Q: What surface of the target is this minibinder modelled to cover?

A: A patch of strands, loops and a short helix on a PhnB-like domain-containing protein from Floricoccus. Nothing here is measured: all structures and effects on binding are a model's predictions.

Q: The target sequence is: MAILNPYISYESAKDALDYYENVFSAKNVFRLPLTEGQAKEYNISDKKLDDTTMHGGFTVLGAQVYVSDNLFGAENNGPSNITLNIEIDNNNADEISAADRFYMLVRDSGQVTVTMPFQEQFWGGKMGAFTDKYGMKWTLHLAPQNPLRAAVEEG

The starting binder is: SNYVAKEIFRLKGGIKMTLGIAEDDDGKYYVEVNMEAKGVEFIQVFEFDTKEDQEKLVEKARKWAKENQ

Co-folded model of the target and the binder:
Amino acid sequence: MAILNPYISYESAKDALDYYENVFSAKNVFRLPLTEGQAKEYNISDKKLDDTTMHGGFTVLGAQVYVSDNLFGAENNGPSNITLNIEIDNNNADEISAADRFYMLVRDSGQVTVTMPFQEQFWGGKMGAFTDKYGMKWTLHLAPQNPLRAAVEEG
Amino acid sequence: SNYVAKEIFRLKGGIKMTLGIAEDDDGKYYVEVNMEAKGVEFIQVFEFDTKEDQEKLVEKARKWAKENQ
């Protein structure tokens, strides 16, 4: 079965990876800089090789994101209606704890705009939303374990 | 599904909750909760076999919304 991963271009993916590592505590951070051969092949002469990213990535709560520099003049003004949703398994206590710690870390960093606090809802799930400094919208979602039971037990 | 009622609550922090109450021809009862803030939207739909259970969630949602305005 195929996997869908966000692939995001940045003006400086090197700077973006530093931000996600420091602010999101992102893991599995890697970066492949522009090589001299690639710079020649693509006719790129106005950039430092090590500051330019051909491919890179990071994970947040195990979710993989890929990154690169916007090297070929494509407009980086894609649809503002895309949100990166991280779905947390509400049957997995370790995942729940990791999500709570991640949210507190991100919130307390002061480096995102929290648009919806990650908190329990009346139906037993949790949901939260924040926007990073690059304008990427992120959501955390914990589906209720039993939505019908949550609705009727408070009678 | 046909909406019977739609209620809008403006919550703290600029969050808008829309509570949709609906039923269909198959005798199912629905509650839809839409939570919106600054271009982010969550939608949760609940399905019930009885109107009594639908009404319980509706009242719970109304109470919660008032507490969070």

Where does that design sit?

A: The model cannot place it with confidence. It is the current lead until a mutant beats it, and each mutant is made from the current lead and compared with it.

Q: In which direction do F42S and K56S push binding?

A: Downward, as predicted, so both are dropped. They remove an aromatic ring from the binder's fourth strand and a charge from its helix. Neither design has a reliable placement, so contacts cannot explain the decline.

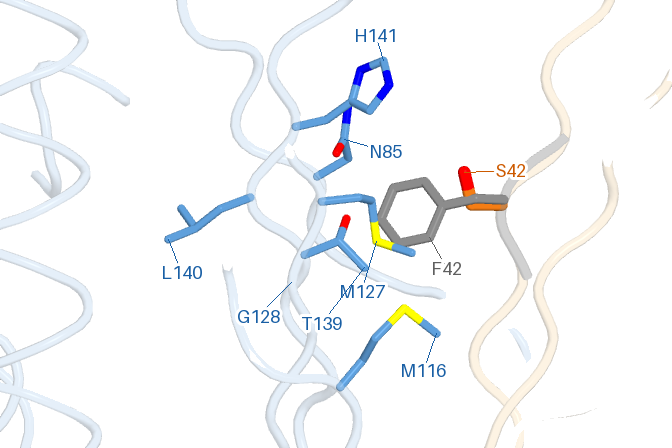
F42S near target M116, M127 and T139, with the old side chain gray, the new one orange and target residues blue. In every panel, a dashed line is a polar contact in that particular model; the description keeps to bonds found in a majority of the models.

Q: Do M35K and A61G weaken or strengthen the grip?

A: They strengthen the predicted grip, and both are kept. The binder now has a definite placement, with K35 in its third strand donating a hydrogen bond to target Q121, and G61 in its helix grazing target F122. The polar partner, the extra room or both may help.

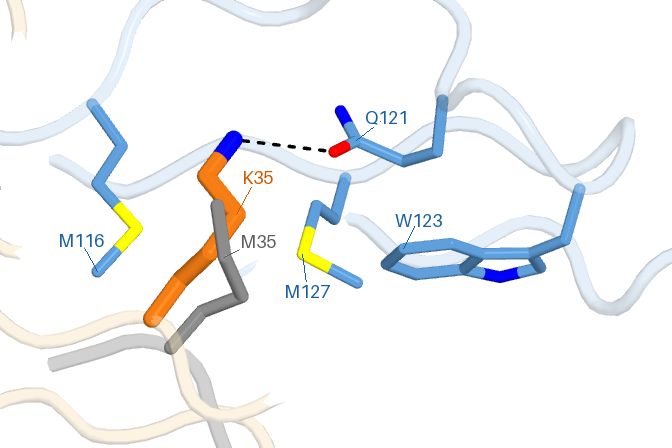
M35K with target M116, Q121, W123 and M127.

Q: How does binding shift, if at all, with K35R and G39H?

A: It shifts far downward in the model. In the current lead, K35 bonds to target Q121 and loop residue G39 brushes target K137. The mutant has no dependable placement, perhaps because larger side chains crowd these spots.

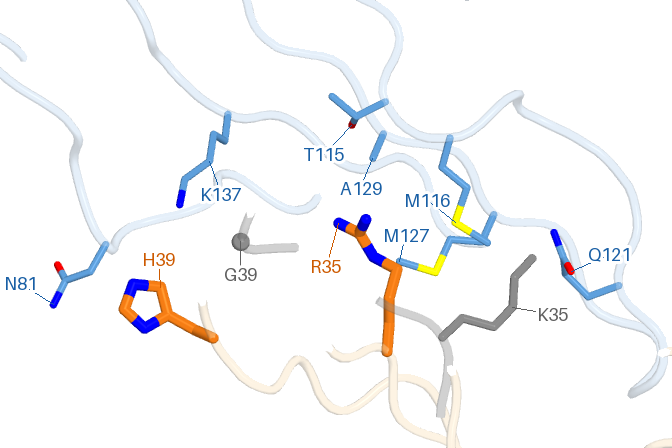
K35R and G39H with target M116, Q121 and K137.

Q: Which way do V33K and L57E push binding?

A: Steeply downward, by prediction. V33, in the third strand, rests against target F122 and W123, and L57, in the helix, against F122 and A151. The mutant no longer docks convincingly, probably because burying charges in this oily patch is costly.

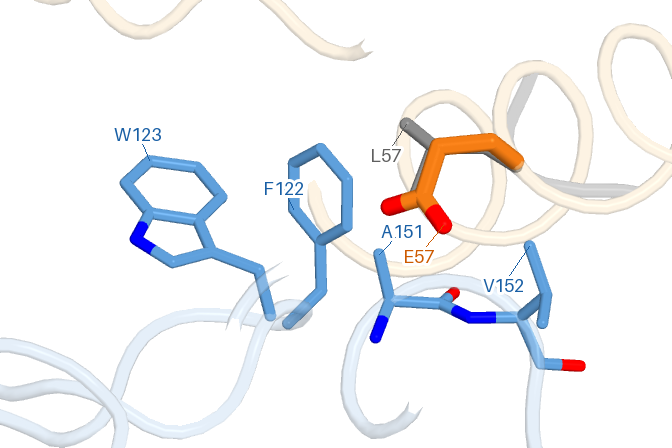
L57E laid onto the earlier design's pose, with target F122, W123, A151 and V152.

Q: Do E47K and D53Y loosen or tighten the grip?

A: Neither; the predicted grip is essentially unchanged, and the current lead stays. Loop position 47 loses a faint contact with target L148, while Y53 in the helix lies against L148 and V152, where aspartate only grazed V152. Losses elsewhere, including binder K60's hold on target F122, may offset that gain.

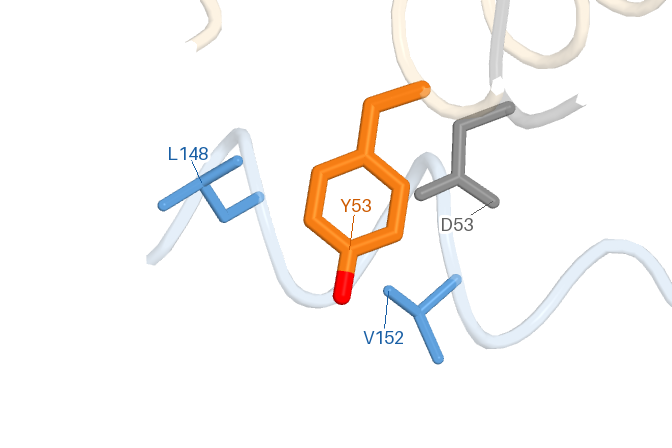
D53Y with target L148 and V152.

Q: How does binding shift with I15F and D53E?

A: Downward, in the prediction. I15, in the second strand, leans on target M116, and D53 skims target V152. The mutant's position is uncertain, so contacts cannot say whether the ring or the longer acid is responsible.

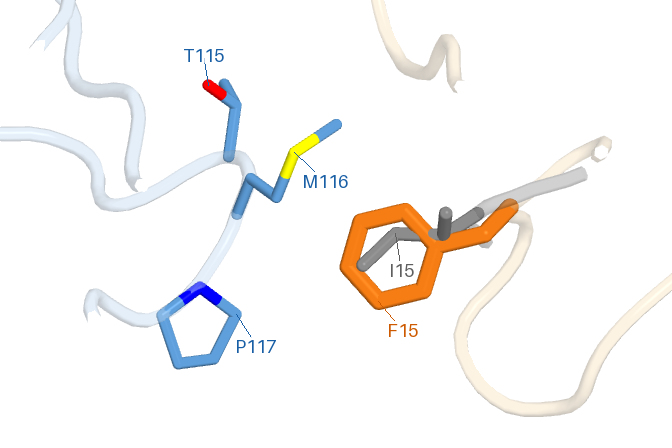
I15F with target T115, M116 and P117.

Q: In which direction do F46V and K60E push binding?

A: Nowhere; predicted binding stays about level, and neither is kept. Position 46, in the fourth strand, trades target W123 and A151 for R149. Helix position 60 loses its hydrogen bonds to the target backbone at F122 and A150. A new bond from binder Q44 to target W123 may help compensate.

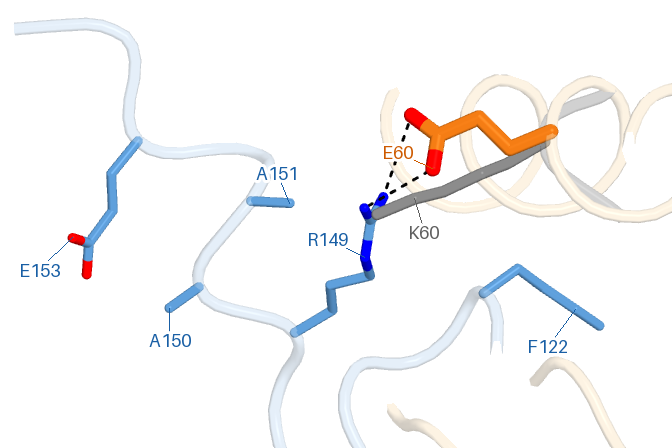
K60E with target F122, R149 and A150.

Q: Do K38Q and F46L weaken or strengthen the grip?

A: They strengthen it in the model, making this mutant the current lead. Loop residue Q38 meets target T115 as lysine did, and L46 keeps target W123 but leaves A151. Binder V40 also settles against target K137. These modest changes do not clearly explain the gain.

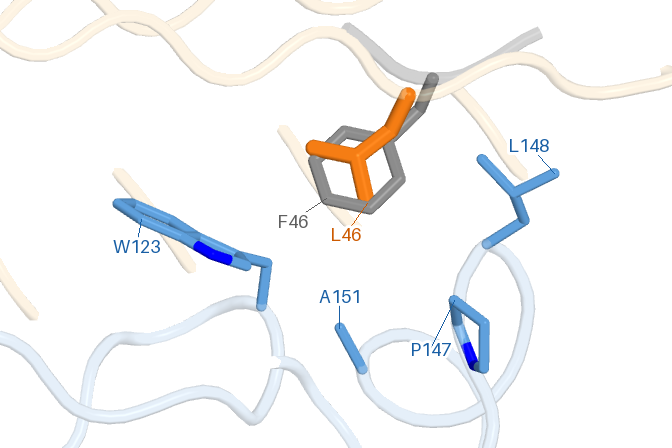
F46L with target W123, P147, L148 and A151.

Q: Does binding shift with L57I and W64F?

A: Not appreciably, by prediction, so the current lead stands. I57 keeps target F122 and exchanges W123 for V152. In the helix, F64 lies against F122 as tryptophan did, suggesting that either ring can supply that contact.

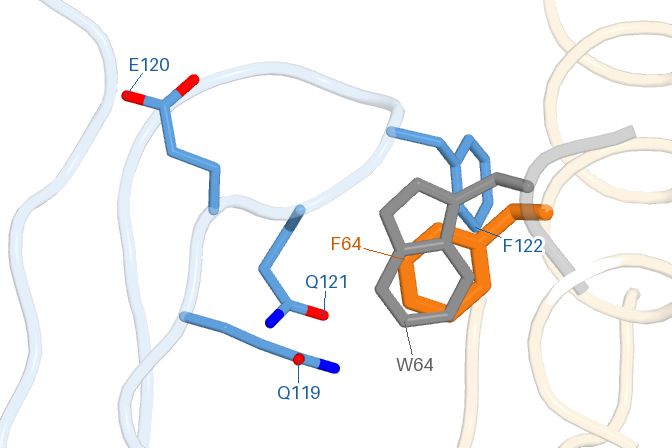
W64F with target Q119, E120, Q121 and F122.

Q: Where do K35M and G61A push binding?

A: Downward, the model says. Both restore starting residues. M35 still touches target M116 but loses the hydrogen bond to Q121, while A61 presses more closely on target F122. Binder L19 loses F122, and binder D53 loses target V152. The missing bond or the added methyl group could be the cause.

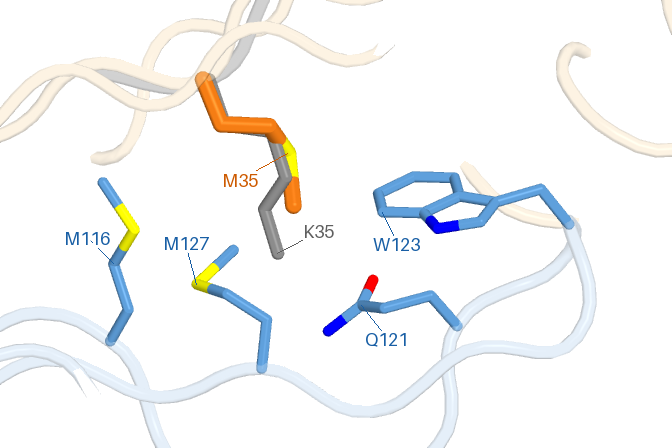
K35M with target M116, Q121, W123 and M127.

Q: Do L46M and L57F loosen or tighten the grip?

A: They loosen the predicted grip, although M46 adds target P147 and F57 adds A151. Elsewhere, binder F42 moves from target W123 to M116 and T139, L19 leaves target F122, and G39 loses its backbone hydrogen bond to target K137. Extra local contact may come at the expense of the overall fit.

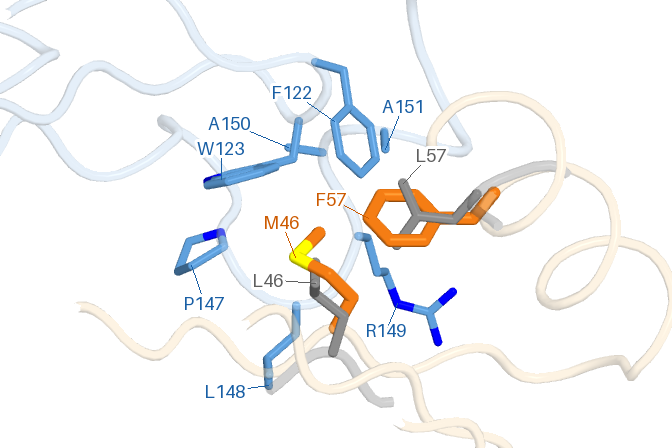
L57F and L46M with target F122, W123, P147 and A151.

Q: How does binding shift with G13D, A37S and L57I?

A: Far upward in the prediction, and all three carry forward. Loop residue D13 just reaches target P117. In the third strand, where alanine only brushed target T115 and M116, S37 sits against both and hydrogen-bonds to the T115 backbone. I57 moves from target F122 and W123 to L148, A151 and V152. The serine's bond is a plausible contributor, but no mutant isolates it.

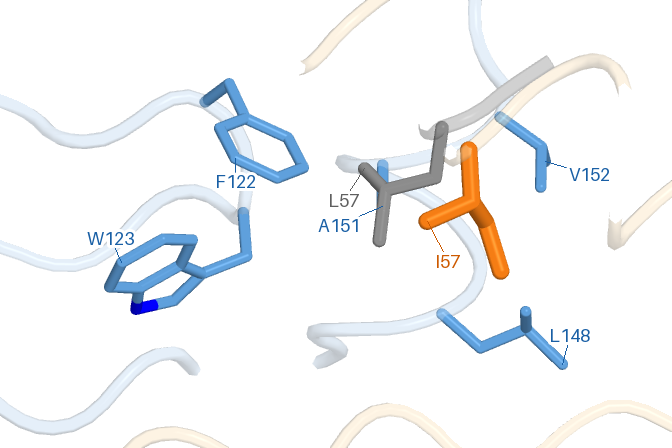
L57I with target F122, W123, L148, A151 and V152.

Q: In which direction do L46S and I57A push binding?

A: Sharply downward, as modelled. L46 covers target F122, W123, P147 and A151, and I57 covers the target's short helix. Shrinking both probably removes much of the hydrophobic contact, and no trustworthy placement remains.

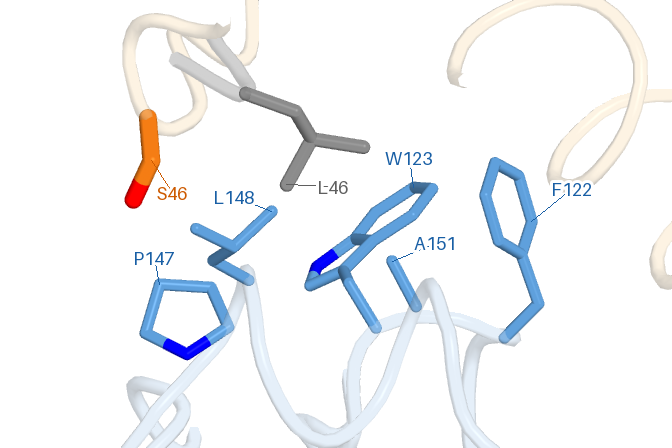
L46S laid onto the earlier design's pose, with target F122, W123, P147 and A151.

Q: Do Q38M and V40E weaken or strengthen the grip?

A: They strengthen the computed grip, and both join the current lead. M38 keeps target T115 and adds T113. In the fourth strand, valine rested on target A129 and K137, whereas E40 forms a salt bridge with that lysine. Charge pairing and broader packing may both contribute.

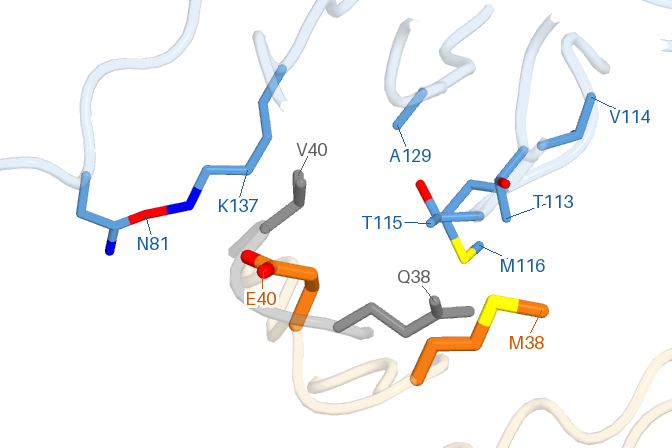
V40E and Q38M with target T113, T115, A129 and K137.

Q: How does binding shift, if at all, with V33M and N68Q?

A: Far downward, by prediction. M33 still meets target F122 and W123, but Q68 in the helix only grazes target Q119, where asparagine made a hydrogen bond. Binder Q44 and K60 also lose their bonds to target W123 and A150, respectively. The longer side chains may nudge the binder out of register.

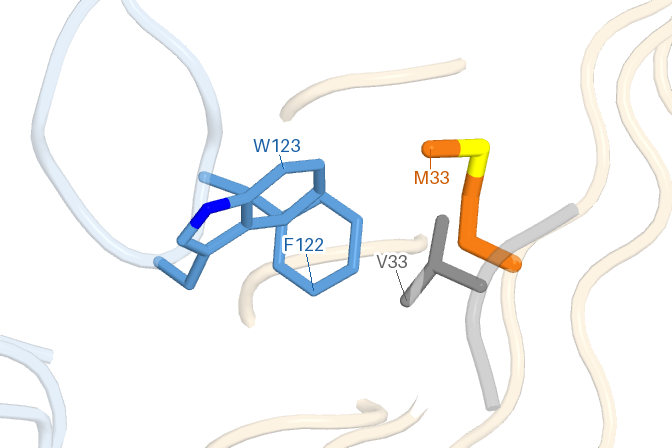
V33M with target F122 and W123.

Q: Which way do K56Y and G61L push binding?

A: Strongly downward in the model, which cannot settle on a placement. In the current lead's helix, K56 lies against target V152 and G61 sits just beside target F122. Leucine may crowd that ring, though the tyrosine could also be at fault.

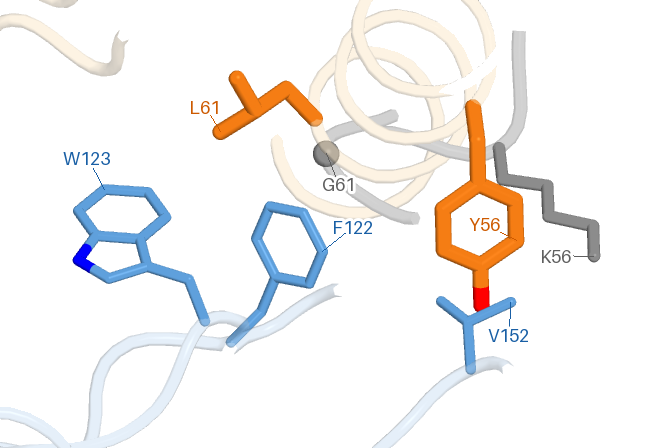
K56Y and G61L with target F122, W123 and V152.

Q: Do M38F, Q44R and L46F loosen or tighten the grip?

A: They greatly loosen the predicted grip, leaving the docking uncertain. They replace the methionine on target T113 and T115, the fourth-strand glutamine bonded to W123, and the leucine on F122 and W123. Earlier leads accommodate F46, so the other mutations or the combined bulk may matter more.

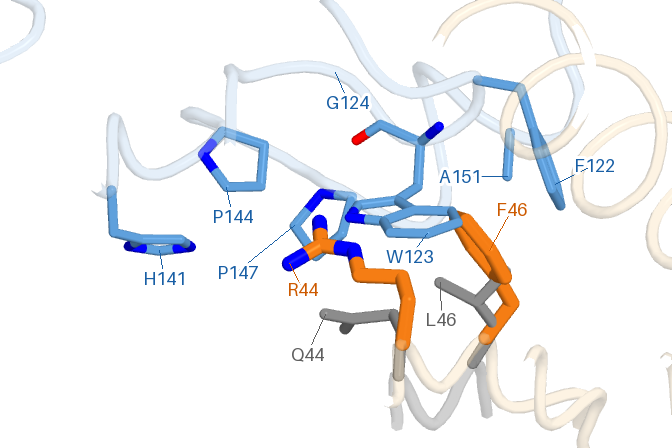
L46F and Q44R laid onto the earlier design's pose, with target F122, W123 and P147.

Q: How does binding shift with K35R and L46E?

A: Far downward, as computed, with no reliable placement. Glutamate brings a charge to where leucine meets target F122 and W123, and arginine may not fit lysine's place by target M116 and Q121. Both mutants containing K35R fare badly, but neither tests it alone.

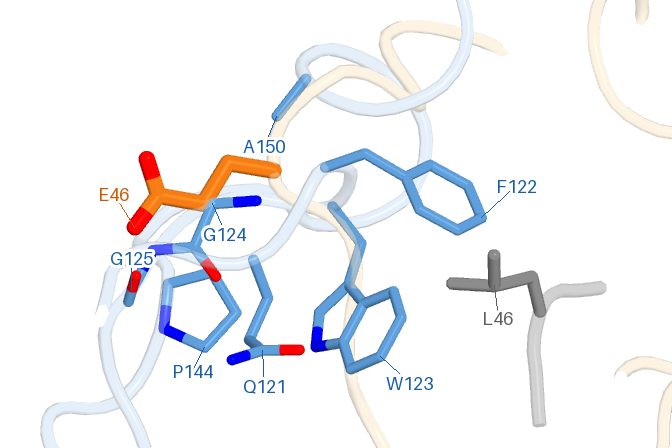
L46E laid onto the earlier design's pose, with target Q121, F122 and W123.

Q: Which design comes out best overall?

A: The one carrying G13D, M35K, A37S, K38M, V40E, F46L, L57I and A61G relative to the start. It is predicted to bind far better, with a confidently modelled interface.

Its sequence is: SNYVAKEIFRLKDGIKMTLGIAEDDDGKYYVEVNKESMGEEFIQVLEFDTKEDQEKIVEKGRKWAKENQ

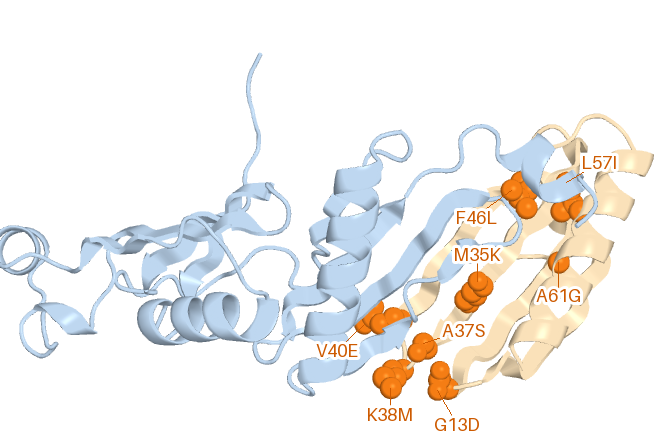
The final complex, with the target pale blue, the binder pale orange and side chains that differ from the start as orange spheres.

Q: What does this target want from a binder?

A: The predictions favor a hydrophobic center of moderately sized side chains: binder V33 and L46 on target F122 and W123, and I57 on target A151 and V152. Beside them, binder I15 and F42 cover target M116, and an aromatic ring at 64 meets target F122.

Around that center, they favor well-matched polar partners. Binder K35 bonds to target Q121, S37 to the T115 backbone, Q44 to W123, K60 to the A150 and E153 backbone, and N68 to Q119. Acidic E40 pairs with target K137, while nearby M38 lies across target T113 and T115.

They disfavor charges at binder positions 33, 46 and 57, shrinking 46 and 57 together, arginine at 35, lengthening 33 and 68 together, and added bulk at 61. Because every mutant combines mutations, these preferences for individual positions remain inferences.